Nanobody substitutions against a bacterial DUF1579 domain-containing protein

This site on a bacterial DUF1579 domain-containing protein posed a mixed chemical problem: aromatic side chains on its strands lay beside acidic loops. A binder had to cover the greasy surface without burying carboxylates that lacked partners.

Target sequence: MLQIASSRAPAPVRTSFAAVALLTLAAGPIAAQPSPLHDPLLDRLIGEWVLEGTIEGAQVTHDVLIDRVLGQHYVRIHEVARERDSTGATAYEAIVFIGWDESSQRYACLWLDSTGGEGISGQAIGYGEASGDSIPLVFHFPDGSPFYNTFLYDRAADTWQWHLDGEVDGQRQPFARVTLSRTR

Starting nanobody: QVQLQESGGGLVAAGGSLRLSCAASGNDISYYIMGWYRQAPGKERELVASISGSGRTNYADSVKGRFTISRDNAKNTVYLAMASLKPEDTAVYYCAAARPGWWTFGGLRESYVDYWGQGTQVTVSS

Predicted starting complex, target first:
Amino acid sequence: MLQIASSRAPAPVRTSFAAVALLTLAAGPIAAQPSPLHDPLLDRLIGEWVLEGTIEGAQVTHDVLIDRVLGQHYVRIHEVARERDSTGATAYEAIVFIGWDESSQRYACLWLDSTGGEGISGQAIGYGEASGDSIPLVFHFPDGSPFYNTFLYDRAADTWQWHLDGEVDGQRQPFARVTLSRTR
Amino acid sequence: QVQLQESGGGLVAAGGSLRLSCAASGNDISYYIMGWYRQAPGKERELVASISGSGRTNYADSVKGRFTISRDNAKNTVYLAMASLKPEDTAVYYCAAARPGWWTFGGLRESYVDYWGQGTQVTVSS
């Protein structure tokens, strides 16, 4: 087959080799966008924090460790209340994973905590996309009603605010207002 | 341990009123979301009302407009004011306490409850 065509139009045949060269050009400076999980905003979460503010009207103080885990495929949040219950156990603990859900093109956040919740179920997973210095996540209760968990970065202070809100009759109602400050 | 003790149950005529109290001891309940459950014979236990530490309330549809939950954190006590009582309100009423987590925003589920009272009987006669 080489052929015959060896005498065929040099320009079109050389286009076949130019196409091979163009394939190498297509591999050139097309830089993939950083994975949304490795977005610089998420890097601002990493560290050791003290969480302070209100949950359901009660003043709380929690220790928070946030790191990248499991081959950097997840951001893990480990939150532990300084408050103790009457048995001496911590009043609250959460282990949270944030990853990227490729199929829906959103962050996925698995929230497990010491209240037990719905266990490891779809209701324990919230979704959202970063917007500016904000990461708004939405979870759903079994009845379909939403719960909003928004991480807000304050660049000037290098702090985070977490705004947790439910919804009653179509209106957001505050559940928690807390600020994370880096430990020294 | 938190210990919860209900009082104020009894027999009341239909259309009447009753006020339940739940006194807590062993810990300060101001941190807790508090609620009232009820169980009629042969039925599953159901949430009647809940109140958060910030005062946010939730009611079962069957009691909205007739029942009022309130809390007095200084007295470590939760109340259920029941008005316009119906025979179908007849049940054992249980006080409940749960540590707050975002799961409890939509109201208490039985699996979230950390502490239960022993219950108080409410009987509504026709």
């Amino acid at each position: 087959m080489l052929q015959i065509a060896s005498s065929r139009a040099p320009a079109p045949v050389r286009t076949s080799f130019a196409a091979v060269a163009l394939l190498t050009l297509a591999a050139g400076p097309i830089a993939a966008q950083p994975s949304p999980l490795h977005d610089p905003l998420l890097d601002r979460l990493i560290g050791e924090w003290v969480l302070e503010g209100t949950i359901e009207g009660a003043q709380v103080t929690h220790d928070v460790l946030i790191d990248r885990v499991l081959g950097q495929h997840y951001v893990r949040i480990h939150e532990v209340a300084r408050e103790r219950d009457s048995t001496g156990a911590t009043a609250y603990e959460a282990i949270v994973f944030i990853g990227w859900d490729e199929s829906s093109q959103r962050y996925a956040c698995l929230w497990l905590d010491s209240t037990g919740g719905e266990g490891i179920s779809g209701q324990a997973i919230g979704y959202g996309e970063a917007s500016g210095d904000s990461i708004p996540l939405v979870f759903h209760f079994p009845d379909g009603s939403p719960f909003y968990n928004t991480f807000l970065y304050d660049r000037a202070a290098d702090t985070w605010q977490w705004h947790l809100d439910g919804e009653v009759d179509g209106q957001r109602q505050p559940f928690a207002r807390v600020t994370l400050s880096r430990t020294r | 341990q938190v210990q919860l003790q209900e009082s104020g149950g009894g027999l009341v005529a239909a259309g009447g009123s009753l006020r339940l109290s739940c006194a807590a001891s062993g810990n300060d309940i101001s941190y807790y979301i508090m609620g009232w459950y009820r169980q009629a014979p042969g039925k599953e236990r159901e949430l009647v009302a809940s109140i958060s530490g910030s005062g946010r309330t939730n009611y079962a549809d069957s009691v909205k407009g007739r029942f009022t939950i309130s809390r007095d954190n200084a007295k470590n006590t939760v109340y259920l004011a029941m008005a316009s009582l119906k025979p179908e309100d007849t049940a054992v009423y249980y006080c409940a306490a749960a540590r707050p987590g975002w799961w409890t925003f939509g109201g208490l589920r039985e699996s979230y409850v950390d502490y239960w009272g022993q219950g108080t009987q409410v009987t509504v006669s026709s």

All structures and outcomes here were computed, and nothing was measured. Numbering runs sequentially along each chain, without an antibody scheme. Each trial was compared with the reference, meaning the best design so far, initially the starting nanobody.

1. Incorporating I33V, W103R and F105Y was predicted to reduce affinity. In CDR3, W103 had rested against target G117, E118, Q123 and A124, and F105 against a patch including target F141, F147 and F175. I33 in CDR1 had no steady partner. Added polarity may have disturbed the packing, but the variant could not be placed reliably.

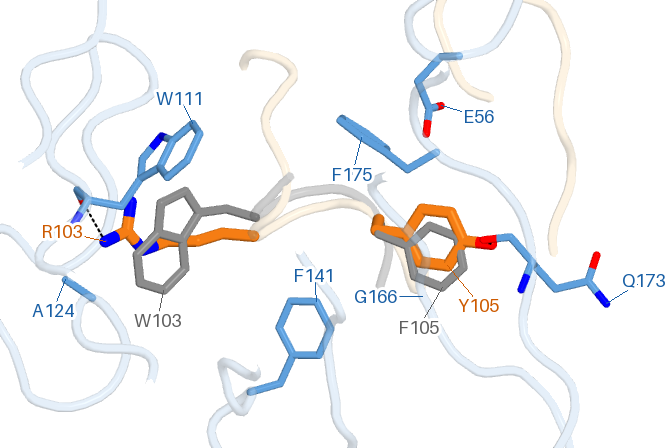
Binder F105Y and W103R near target W111, F141 and F175, with old side chains gray, new ones orange and target residues blue. Each close-up shows one of several predicted models, with close polar atoms joined by dashes; the text counts only contacts that most of the models share.

2. For P100K with W103N, both in CDR3, predicted binding was far lower. P100 had only grazed target E56 and T115, although proline can shape a loop without touching much. Asparagine offered less packing surface than tryptophan. With no dependable pose, either remained a possible cause.

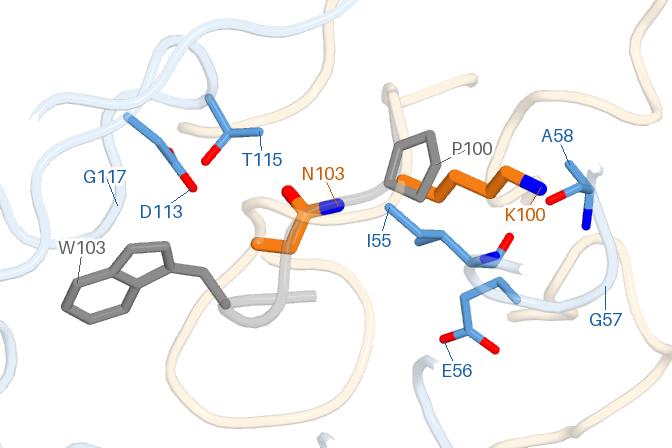
Binder W103N and P100K overlaid on the reference pose near target E56, T115 and G117.

3. With G53R and S54R included, the binder was expected to underperform the reference. In CDR2, G53 had brushed target E56, while S54 had hydrogen-bonded to it, including backbone to backbone. Arginines suited the acid's charge but perhaps crowded this turn; their placement was unresolved.

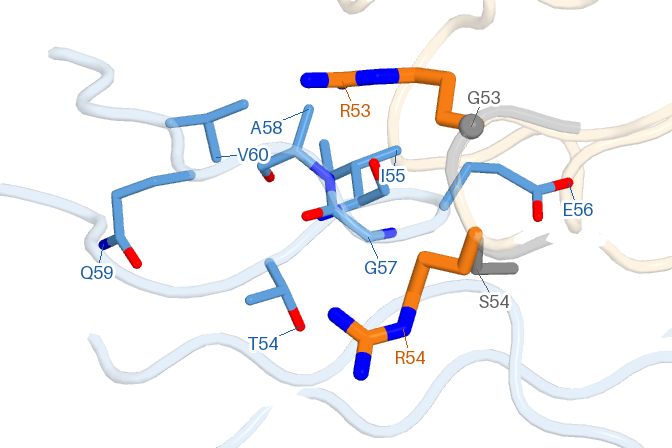
Binder S54R and G53R overlaid on the reference pose near target I55, E56 and A58.

4. The modelled interaction of the W103N, F105T variant lost much strength against the reference. Small polar groups replaced the rings that had covered target Q123 and A124 and the phenylalanine patch, respectively. No clear pose emerged, so lost hydrophobic burial was only an inference.

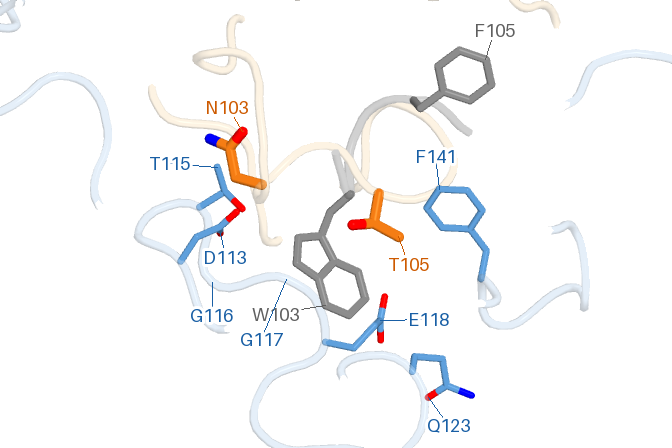
Binder F105T and W103N overlaid on the reference pose near target G117, Q123 and F141.

5. The takeaway for W102F, W103R and Y112R was that predicted binding deteriorated. W102 had nestled among target W111, F139, F141, F147 and F175, while Y112 had touched target G117 and hydrogen-bonded to E118. With W103 also replaced and the new pose uncertain, no single CDR3 change could be blamed.

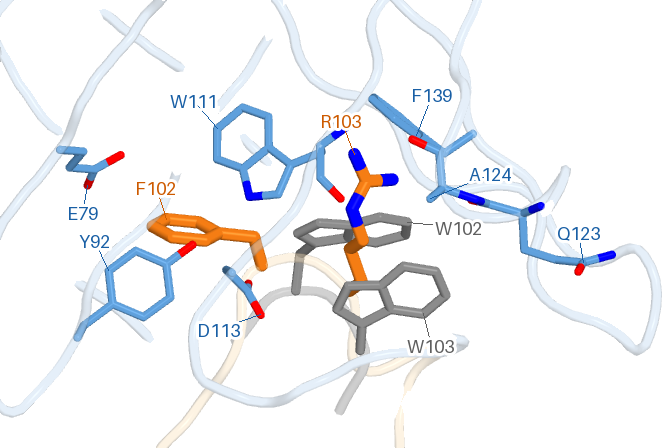
Binder W103R and W102F overlaid on the reference pose near target W111, D113 and F139.

6. Incorporating S52R, S54R and F105L reduced computed affinity. Both CDR2 serines had hydrogen-bonded to target E56, a geometry that long arginines might not reproduce. Leucine kept position 105 hydrophobic but lacked a flat face for target F141 and F147. The new contacts could not be established.

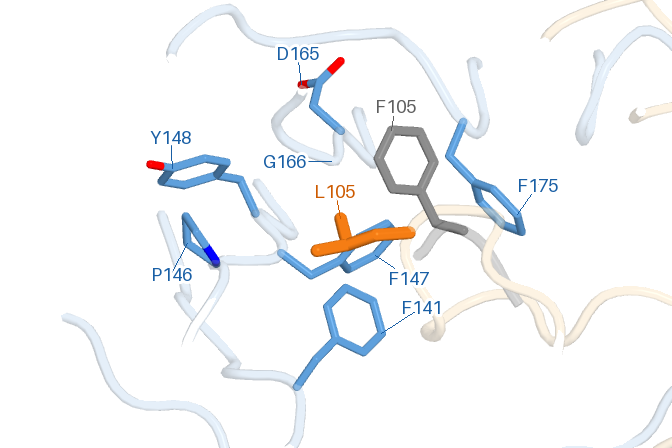
Binder F105L overlaid on the reference pose near target F141, F147 and F175.

7. For W102Y with Y112R, modelled binding was far lower. Tyrosine would bring a smaller ring and a hydroxyl to the aromatic cluster around target W111 and F139, while arginine replaced the partner of target E118. A poorly filled cluster seemed plausible, though no trustworthy pose confirmed it.

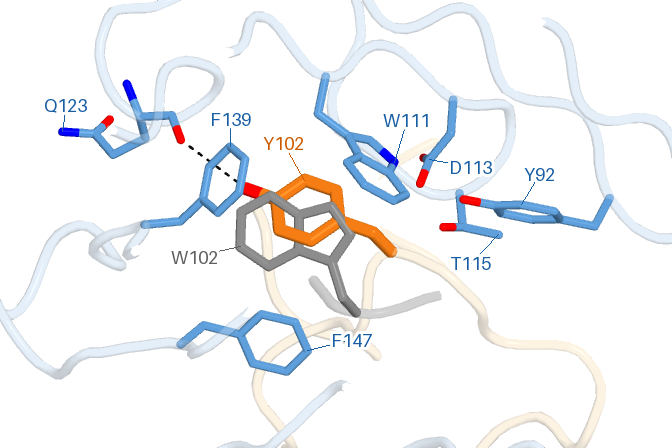
Binder W102Y with target W111, F139 and F147.

8. Carrying W103Y and F105K, the binder was predicted to fall far behind the reference. Position 103, previously against target Q123 and A124, stayed aromatic, but 105 acquired a charge where it had faced target phenylalanines. Burying lysine is costly, which may have contributed, although the binding geometry stayed undetermined.

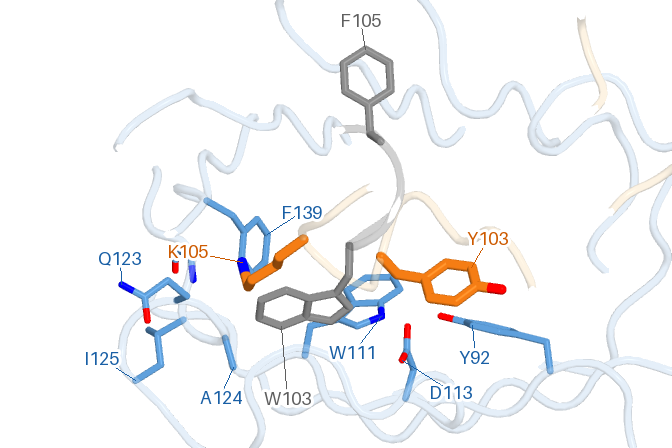
Binder F105K and W103Y overlaid on the reference pose near target W111, Q123 and F139.

9. The computed interaction of the W102F, S111G variant lost strength against the reference. Phenylalanine might have underfilled the space beside target W111 and F139. Binder S111 had no consistent contact, but glycine could have loosened CDR3. There was no reliable pose to distinguish these ideas.

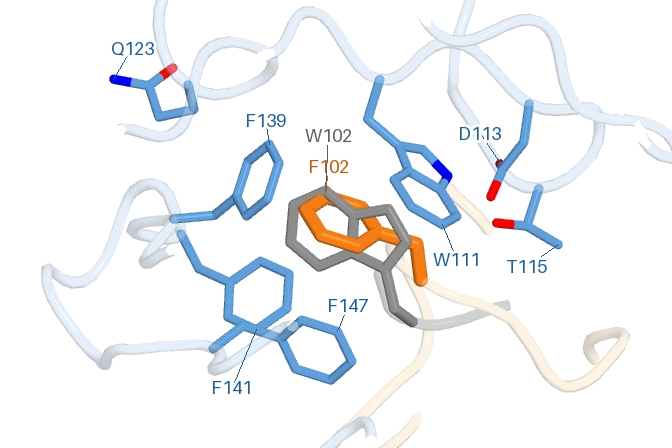
Binder W102F with target W111, F139, F141 and F147.

10. The takeaway for N27G with R99G was a sharp deterioration in predicted binding. N27 in CDR1 had leaned on target S86. R99 in CDR3 had formed a salt bridge with target D85, hydrogen-bonded to the T90 backbone and touched A91. Glycine could supply none of those side-chain interactions, and the variant found no convincing placement.

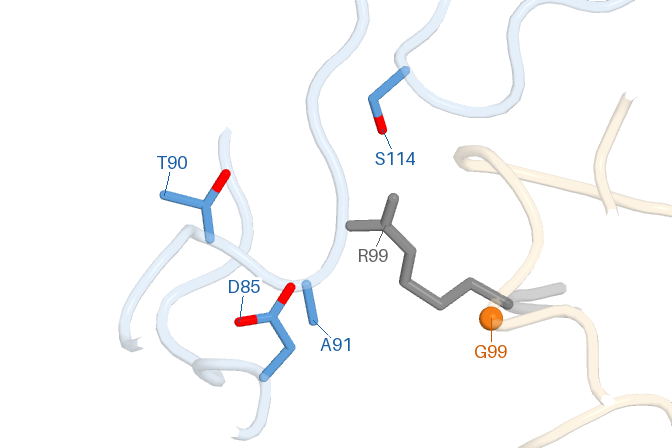
Binder R99G overlaid on the reference pose near target D85, T90 and A91.

11. Incorporating S52R and W103T was predicted to reduce affinity greatly. The pair removed a hydroxyl that had bonded to target E56 and a ring that had lain along target G117 and Q123. Either loss could have mattered, and the resulting pose was unclear.

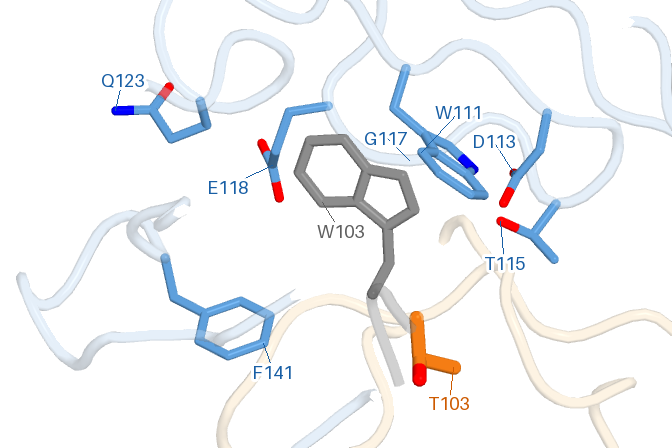
Binder W103T overlaid on the reference pose near target G117, E118 and Q123.

12. For R56E with Y112L, computed binding was far lower. Binder R56 in CDR2 had formed a salt bridge with target E56, so reversing its charge probably introduced repulsion. Leucine also could not keep tyrosine's hydrogen bond to target E118. The modelled complex was too uncertain to check either explanation.

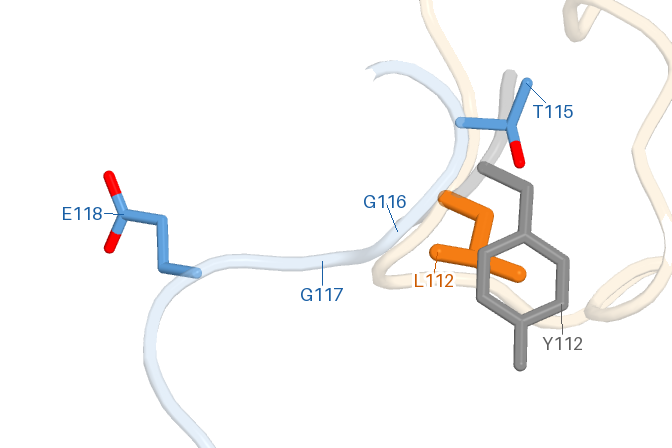
Binder Y112L with target G117 and E118.

13. With N27L, W103Q and Y112D included, the binder was expected to outbind the reference. L27 lost steady contact with target S86, Q103 settled against target G116, and D112 only skimmed target T115 and G117. Binder R109 lost its salt bridge to target E118, and W102 its packing against target F175. These thinner contacts did not explain the gain. All three substitutions were carried forward as the new reference.

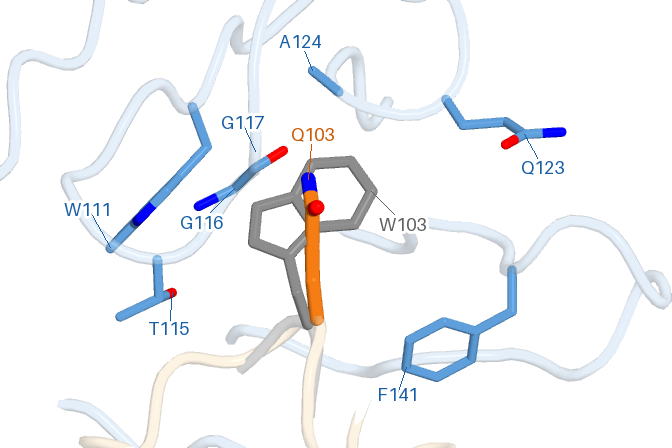
Binder W103Q with target G116, G117 and Q123.

14. The modelled interaction of the Y31F, Q103R variant gained strength over the reference. In CDR1, Y31 had touched target A58, whereas F31 also reached V60 and E83, perhaps fitting closer without the hydroxyl. R103 traded packing against target G116 for a salt bridge with D113 and a hydrogen bond to the W111 backbone. Together these apparently outweighed the loss of a hydrogen bond from binder S54 and packing from P100, both with target E56. Both substitutions were kept. Arginine at 103 had also appeared in trials 1 and 5, so a losing combination need not condemn each member.

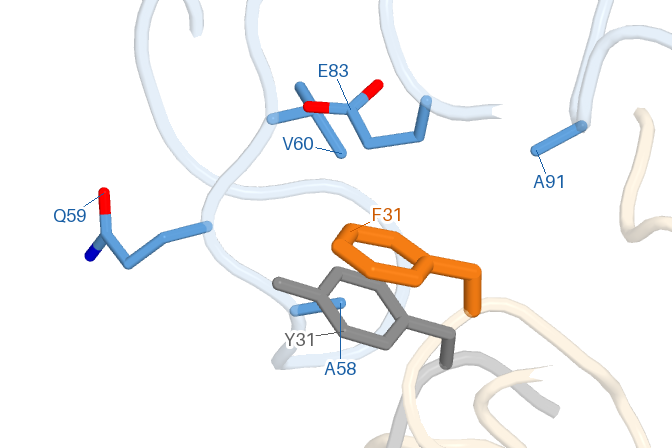
Binder Y31F with target A58, V60 and E83.

15. The takeaway for L27Y with F31Y was that predicted binding deteriorated. Position 27 still only brushed target D85, while Y31 kept target A58 and V60 but lost E83. Binder G26 also lost its backbone hydrogen bond with target S86. New bonds from binder S54 to target E56, and from R99 to target D85 and A91, evidently did not compensate. This fitted a preference for phenylalanine at 31 without isolating it, and the reference stood.

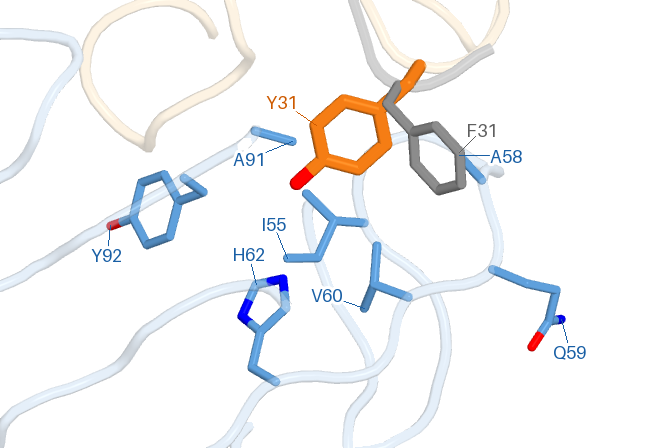
Binder F31Y with target A58, V60 and A91.

16. Incorporating P100I and F105W boosted predicted affinity. Where proline had made only glancing contacts, I100 packed against target E56 and F175. W105 retained target F141, F147, G166, Q173 and F175, though not V168. Elsewhere, binder F31 reached target A91, and the backbones of binder G53 and S54 gained hydrogen bonds to target E56. Fuller hydrophobic packing in CDR3 may have seated the other loops better. Both substitutions entered the reference and shared the credit.

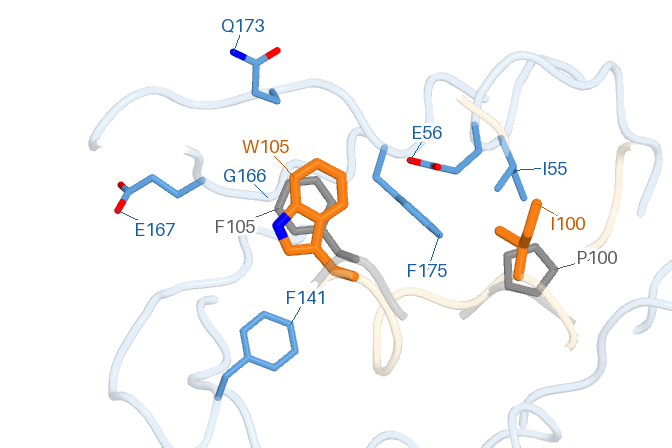
Binder F105W and P100I with target E56, F141 and F175.

17. For W102I with R103Y, predicted binding was far lower. W102 had still occupied the target's aromatic cluster, whereas R103 in this reference only lightly touched target W111, D113 and their neighbors. That made the lost tryptophan the likelier cause, though the paired change and an unresolved pose left it unproven. Neither substitution was kept.

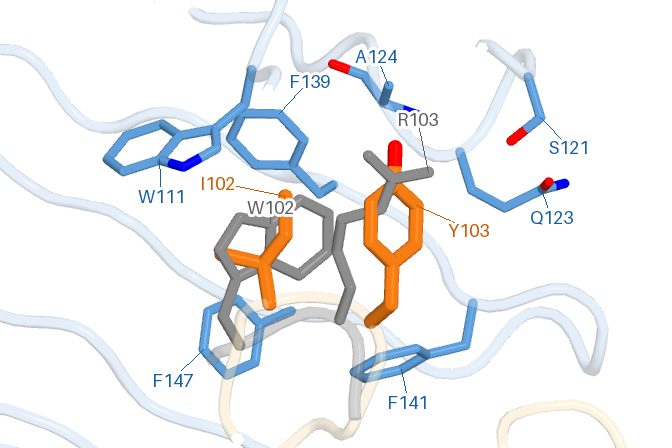
Binder R103Y and W102I with target W111, F139, F141 and F147.

The best design came from trial 16 and was predicted to bind far better than the start. It carried N27L, Y31F, P100I, W103R, F105W and Y112D.

Final sequence: QVQLQESGGGLVAAGGSLRLSCAASGLDISFYIMGWYRQAPGKERELVASISGSGRTNYADSVKGRFTISRDNAKNTVYLAMASLKPEDTAVYYCAAARIGWRTWGGLRESDVDYWGQGTQVTVSS

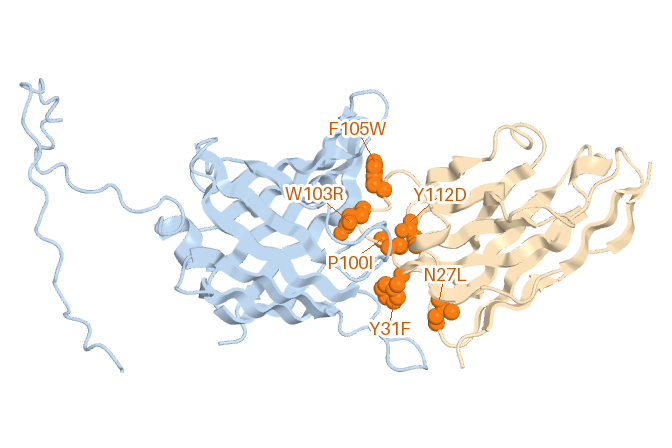
The whole final complex, with the target pale blue, the binder pale orange and side chains differing from the start as orange spheres.

The predictions favored large aromatics at binder 102 and 105, against the target surface formed by W111, F139, F141, F147 and F175. The best design had tryptophan at both, supported by hydrophobic I100 and by F31 against target A58 and V60. Around target E56, they favored small residues at binder 52 to 54 and positive R56, while binder R99 held target T90 and A91. Binder 103 and 112 did not need rings: arginine and aspartate served, although the R103 salt bridge did not persist, and D112 ended up bonded to the backbone of target G117.

The predictions disfavored variants that replaced binder W102, made 105 smaller or more polar, crowded 52 to 54 with arginine, reversed the charge at 56 or removed the R99 side chain. Every trial combined substitutions, so these remained patterns across variants, with no single change tested alone.